Scientist: The target is the retrovirus-related Pol polyprotein from transposon TNT 1-94, from rosids: MKKKYQGTTRAKRQQLQLLRSEFETLRMKSGELVTDYFSQTMAIVNKMRIHDNKTEDVTIVEKILRSMTPKFNFVVCSIGKSNDIDELSIDELQSSLLIHEHKINKQGK

The starting minibinder is: DSDEDRKQLKVAQEILKRYSRRLSGDEKELIKKAFEKFKKAVKSGDENVNELLIDFVIALYRALRAARRRRQ

This is the structural model for those sequences.
Amino acid sequence: MKKKYQGTTRAKRQQLQLLRSEFETLRMKSGELVTDYFSQTMAIVNKMRIHDNKTEDVTIVEKILRSMTPKFNFVVCSIGKSNDIDELSIDELQSSLLIHEHKINKQGK
Amino acid sequence: DSDEDRKQLKVAQEILKRYSRRLSGDEKELIKKAFEKFKKAVKSGDENVNELLIDFVIALYRALRAARRRRQ
Repeated sequence: MKKKYQGTTRAKRQQLQLLRSEFETLRMKSGELVTDYFSQTMAIVNKMRIHDNKTEDVTIVEKILRSMTPKFNFVVCSIGKSNDIDELSIDELQSSLLIHEHKINKQGK
Repeated sequence: DSDEDRKQLKVAQEILKRYSRRLSGDEKELIKKAFEKFKKAVKSGDENVNELLIDFVIALYRALRAARRRRQ
């Protein structure tokens, strides 16, 4: 039944490839707010999950860790001091980055 | 920044010590190599120090996730 829509299936595969490329390329920009970076990242992830419900949270956590600007590297190390690094969630990562962003912004410019 | 890097090195050492008991022999060796690269970068003032820190943390995160699955 579904073979007659193979052209549509090919278009969906192409769309998924574009989303994966966008995900791989997206990095936090200098001066970008943590909230804005996470919103962009999760928007791409949600779109990929519509096409392919296989993107694991661990993959997303690793991408976020590699995408942070260098001023957040201390937060990554500090998360490891908790006994929960093996249970680190996207929400916990965002919360930790927001707290550190606030501390950095408190120093002013 | 070398002072901040040295503080990060101390925390990374504590993390490695705390979690090493959960890791397989192969995982321990891989993570120790990543840690040693970071440590050398801190001591030499290498411009790659931040990238090497993230490499260490991600390697540890992956290994601890695998170890957590084994505990069940």

All structures and binding effects here are computed predictions, not measurements.

The first design is V11W+R18W+I54Y. On binder helix 1, V11 touches target C77 and K81, and R18 hydrogen-bonds to the K81 backbone. On helix 3, I54 meets target R66 and V76. Is this a stronger binder?

Colleague: No, it is predicted to be far weaker, with no reliable bound arrangement. Three bulky aromatics may overcrowd the interface, though none can be blamed individually. The starting design remains the parent.

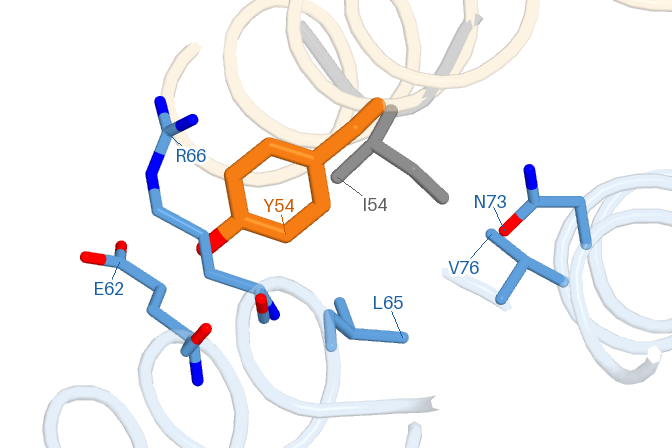
I54Y is overlaid on the parent's pose, with the old side chain gray, the new one orange, and target E62, L65, R66, N73 and V76 blue. Dashes in these pictures mark polar contacts in a single prediction; only those that persist from model to model count as bonds in the text.

Scientist: R68Y replaces a helix 3 arginine salt-bridged to target E87. Does it weaken or strengthen the grip?

Colleague: It weakens the predicted grip. Tyrosine only grazes target D86. Losing the charge pair probably hurts, even though binder R69 gains one with target E56.

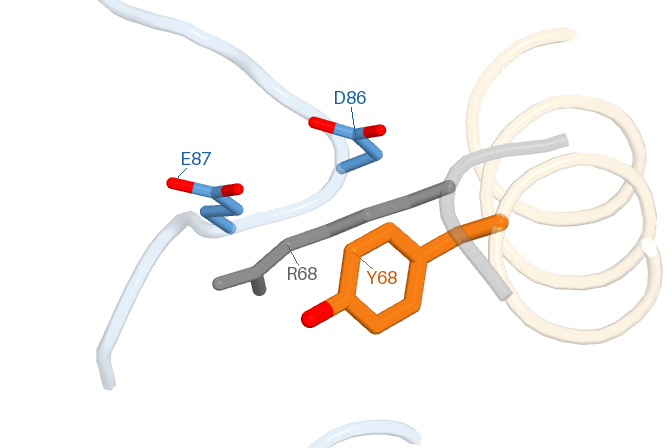
R68Y is shown with target D86 and E87.

Scientist: R22N replaces a helix 1 arginine paired with target D86. How would you classify its effect on affinity?

Colleague: Neutral, as modelled, so it isn't kept. Asparagine finds no lasting contact, which suggests this salt bridge is dispensable.

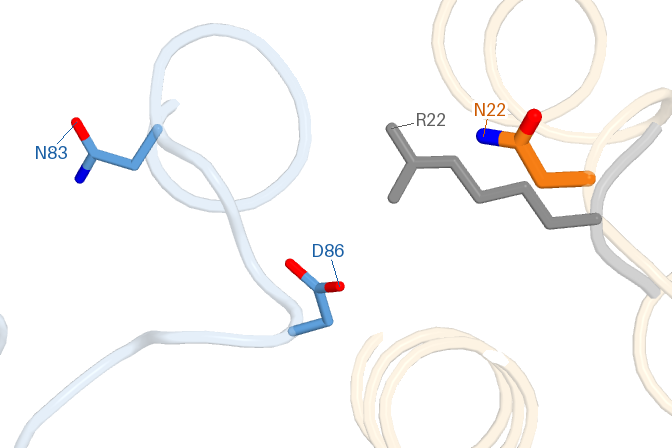
R22N is shown with target N83 and D86.

Scientist: A12I changes a helix 1 alanine that has no stable target contact. Any binding penalty?

Colleague: None is predicted, and no bonus either, so alanine stays. Isoleucine doesn't engage the target, presumably leaving its extra hydrophobic surface unused.

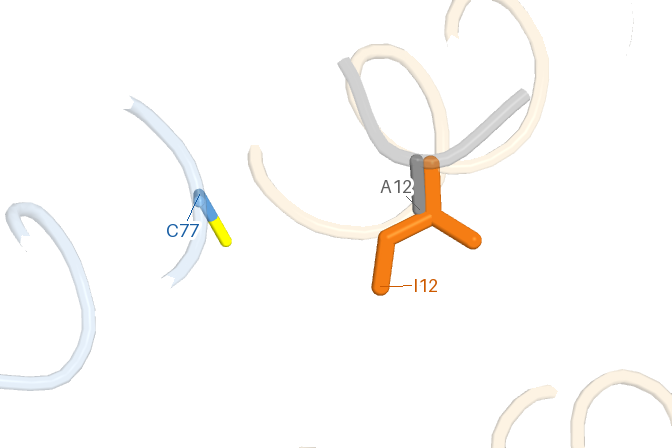
A12I is shown with target C77.

Scientist: In Y19K+V57I, the old helix 1 tyrosine rests on target I85, and the helix 3 valine on target V76. Would this tighten or loosen the grip?

Colleague: Tighten it greatly, by prediction, and this becomes the parent. K19 lies against target K81 and hydrogen-bonds to the backbone there and at S82. I57 keeps the V76 contact, while binder L60 gains target G80 and I85. Lysine's amine may suit exposed carbonyls where the target helix ends, and isoleucine may fill space better, but their contributions aren't separable.

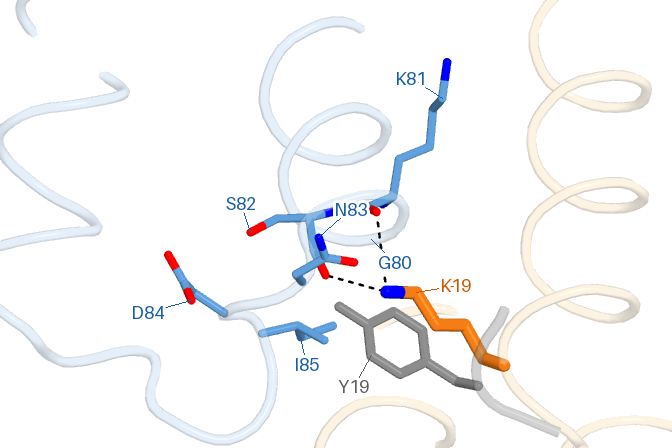
Y19K is shown with target G80, K81, S82, N83, D84 and I85.

Scientist: I54F+L60K alters helix 3, where I54 touches target L65, R66 and V76, and L60 touches G80 and I85. In which direction does it push binding?

Colleague: Sharply downward, in the model. F54 trades target L65 for M68 and N73, and K60 hydrogen-bonds to target N83 and the G80 backbone. Binder K19 loses its bond to target K81. The new polar contacts probably don't repay the disturbed aliphatic packing.

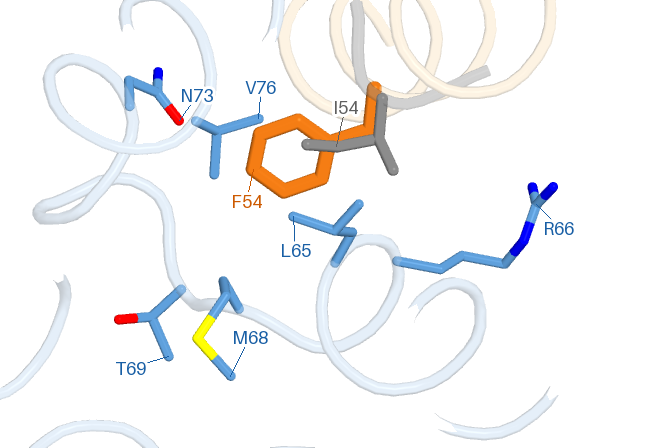
I54F is shown with target L65, R66, M68, T69, N73 and V76.

Scientist: L64S replaces a helix 3 leucine that only brushes target I85 and D86. Is it a stronger binder than the parent?

Colleague: Yes, it is predicted to be stronger and becomes the parent. Serine sits against target D86, while binder V11 and K19 lose some contacts. These changes don't readily explain the gain.

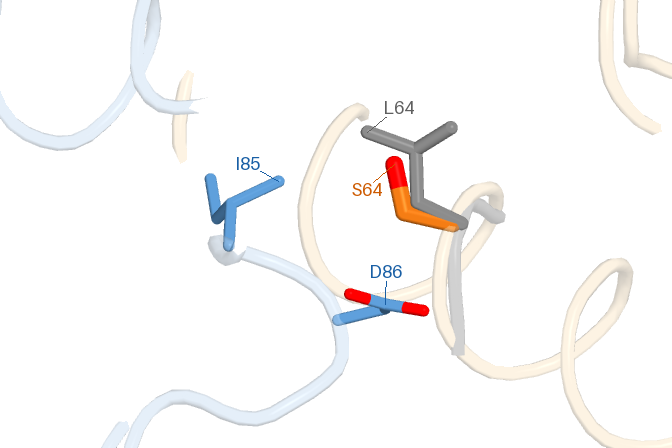
L64S is shown with target I85 and D86.

Scientist: Take I57V+Y61L+R65Y on helix 3. I57 touches target V76, Y61 spans target V58, V61, E62, I85 and L88, and R65 meets target V58 and D86. Does the grip weaken or strengthen?

Colleague: The computed grip weakens greatly. V57 touches target V76 and G80, but L61 loses target E62 and L88, and Y65 loses D86. Leucine may underfill the tyrosine's site, though either accompanying substitution could contribute.

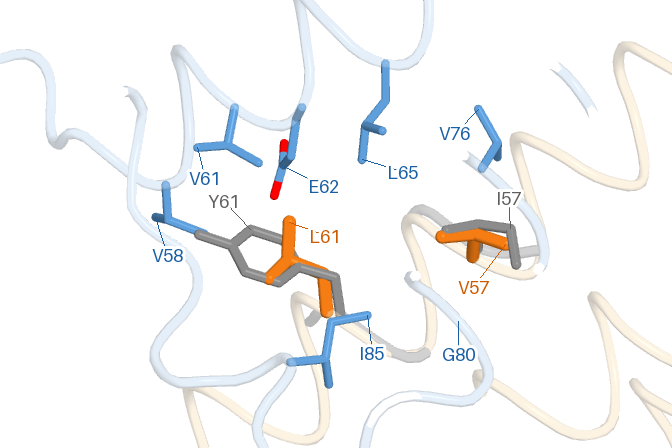
Y61L and I57V are shown with target V58, V61, E62, L65, V76, G80 and I85.

Scientist: For R18K+S64M, binder R18 now has no regular partner, and S64 touches target D86. Is it affinity-enhancing, affinity-reducing or neutral?

Colleague: Neutral in the prediction, so the parent stands. K18 stays unengaged, and M64 reaches target I85 as well as D86, without evident benefit.

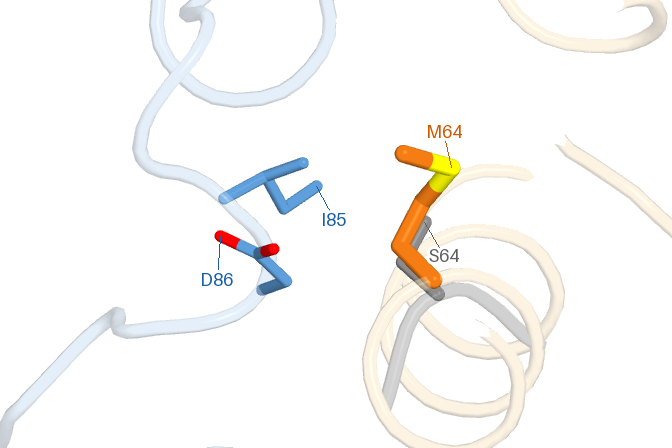
S64M is shown with target I85 and D86.

Scientist: R18W+L60W+R65Y replaces the unengaged R18, the leucine on target G80 and I85, and the arginine on target V58 and D86. Any binding penalty?

Colleague: Yes, a penalty is expected. W18 finds no partner, W60 keeps leucine's contacts and hydrogen-bonds to the target G80 backbone, and Y65 retains only target V58. Both designs containing R65Y fare worse, so a positive charge near D86 may matter, although neither isolates it.

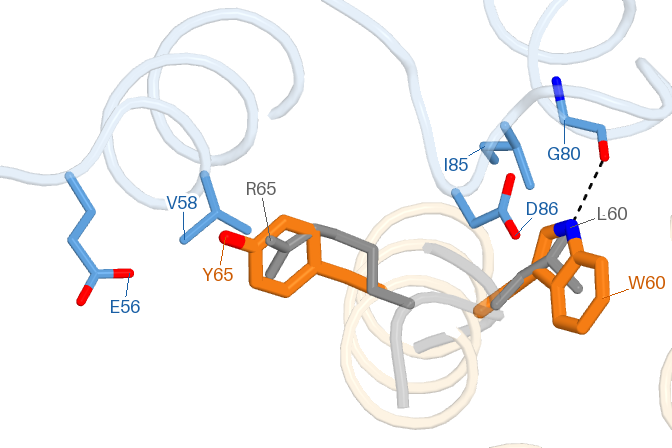
L60W and R65Y are shown with target E56, V58, G80, I85 and D86.

Scientist: Y61P+R62M replaces the tyrosine spanning target V58, V61, E62, I85 and L88, plus an arginine paired with target E62 but near the like-charged R66. Tighter or looser?

Colleague: Far looser, by prediction, and no dependable complex emerges. Proline probably distorts helix 3, and the aromatic ring and salt bridge disappear together.

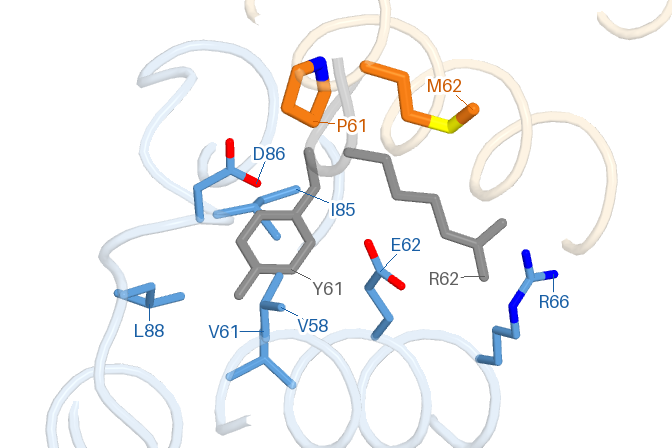
Y61P and R62M are shown with target V58, V61, E62, R66, I85, D86 and L88.

Scientist: Consider Q8L+N50H+S64M. On helix 1, Q8 touches target C77. On helix 3, N50 touches target P70 and hydrogen-bonds to N73, while S64 meets target D86. Which way does binding move?

Colleague: Upward, as computed, making this the parent. L8 lies against target N73 and F74, and binder E4 and K7 also reach F74. H50 keeps asparagine's contacts, adding target T69 and a hydrogen bond to the M68 backbone. M64 touches target I85 and D86. Since S64M was neutral alongside R18K, covering F74 or holding the M68 loop seems the likelier explanation.

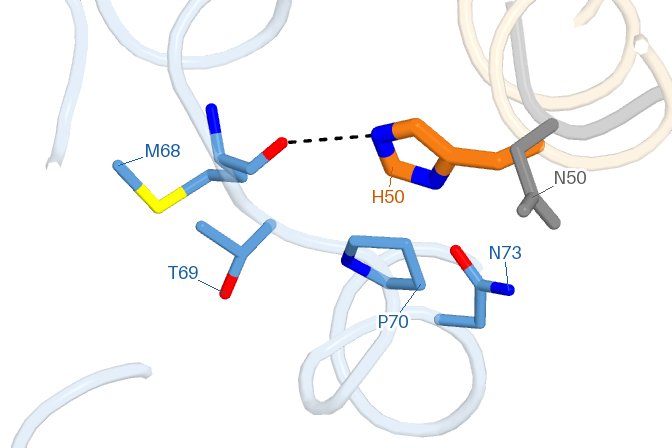
N50H is shown with target M68, T69, P70 and N73.

Scientist: K7R+I57R changes the helix 1 lysine on target F74 and the helix 3 isoleucine on target V76. Is it stronger than the parent?

Colleague: No, it is predicted to be weaker. R7 still touches F74. R57 contacts target L65, V76 and C77 and hydrogen-bonds to the V76 and I79 backbones. Burying a charge among those nonpolar residues probably costs more than the bonds return.

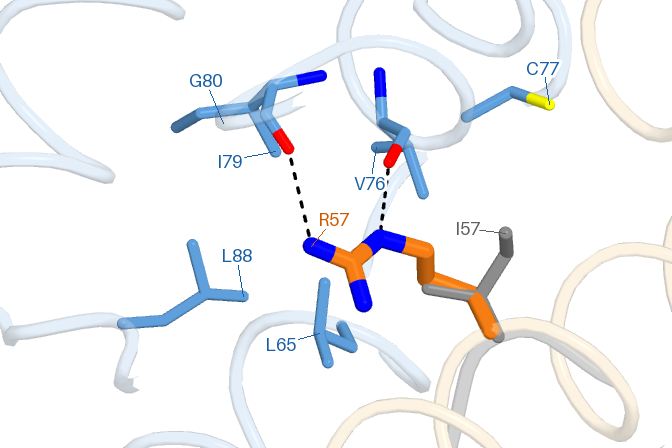
I57R is shown with target L65, V76, C77, I79, G80 and L88.

Scientist: Does K7M alone, at that same contact with target F74, weaken or strengthen the grip?

Colleague: Neither. The modelled grip is essentially unchanged, so lysine stays. Methionine also leans on F74, suggesting this contact needs no charge.

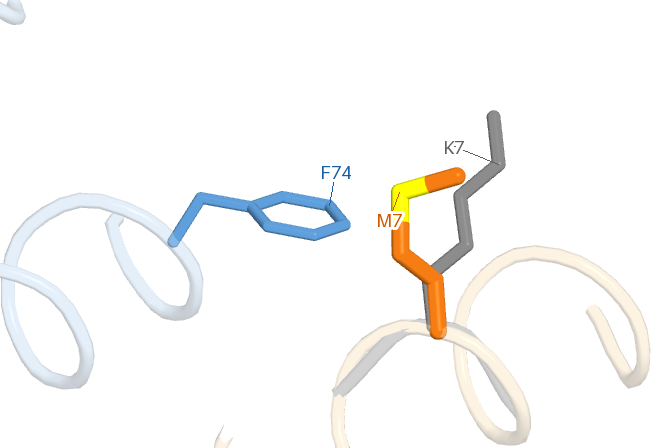
K7M is shown with target F74.

Scientist: L60A shortens the helix 3 leucine, which now touches only target G80. How would you classify it?

Colleague: As neutral for predicted affinity, and it isn't carried forward. Alanine loses the contact, while binder I15, R18 and K19 gain others that may compensate.

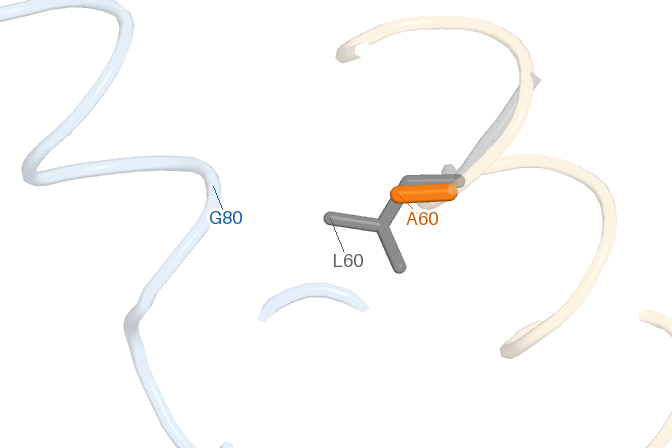
L60A is shown with target G80.

Scientist: E4A+K7R changes two helix 1 residues resting on target F74. Is there any cost to binding?

Colleague: None is expected, nor any gain. Both replacements still touch F74, so these positions appear tolerant. That also points to I57R as the likely problem in K7R+I57R.

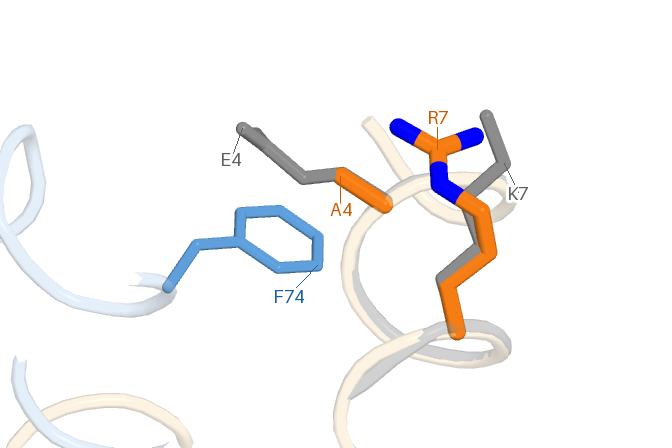
E4A and K7R are shown with target F74.

Scientist: Which design is best overall?

Colleague: The one carrying Q8L+Y19K+N50H+V57I+L64M, predicted to bind far better than the start: DSDEDRKLLKVAQEILKRKSRRLSGDEKELIKKAFEKFKKAVKSGDENVHELLIDFIIALYRAMRAARRRRQ

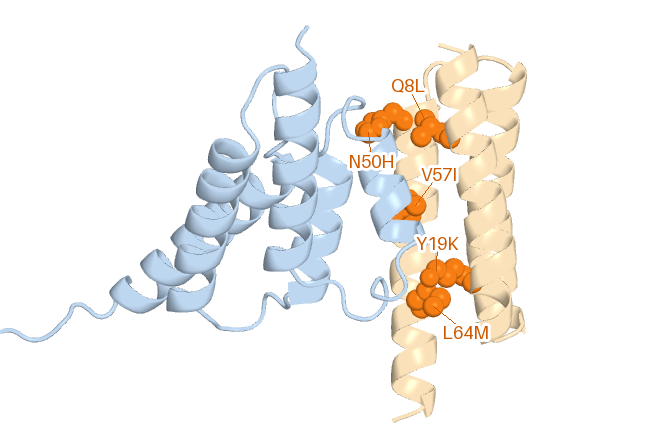
The final complex shows the target in pale blue and the binder in pale orange, with side chains that differ from the start as orange spheres.

Scientist: What does this target want from a binder?

Colleague: The predictions favor a hydrophobic face on helix 3, with isoleucines at binder 54, 57 and 58 covering target L65, R66 and V76, and tyrosine at 61 spanning target V58, V61, I85 and L88. Around it, they favor arginines at binder 62, 65 and 68 facing target E62, D86 and E87, though only R68 is tested alone.

The improved designs also place leucine at binder 8 against target F74, histidine at 50 against the target M68 loop, and lysine at 19 by the target K81 and S82 backbone, each introduced with other substitutions. Binder 64 accepts serine or methionine, while 4, 7, 12 and 22 tolerate the replacements tried, and 60 tolerates alanine.

The predictions argue against tyrosine at binder 68 and, from combined substitutions, against aromatics at 54 or 65, arginine at 57, lysine or tryptophan at 60, and leucine or proline at 61. Added hydrogen bonds don't appear to justify putting a charge into the nonpolar center.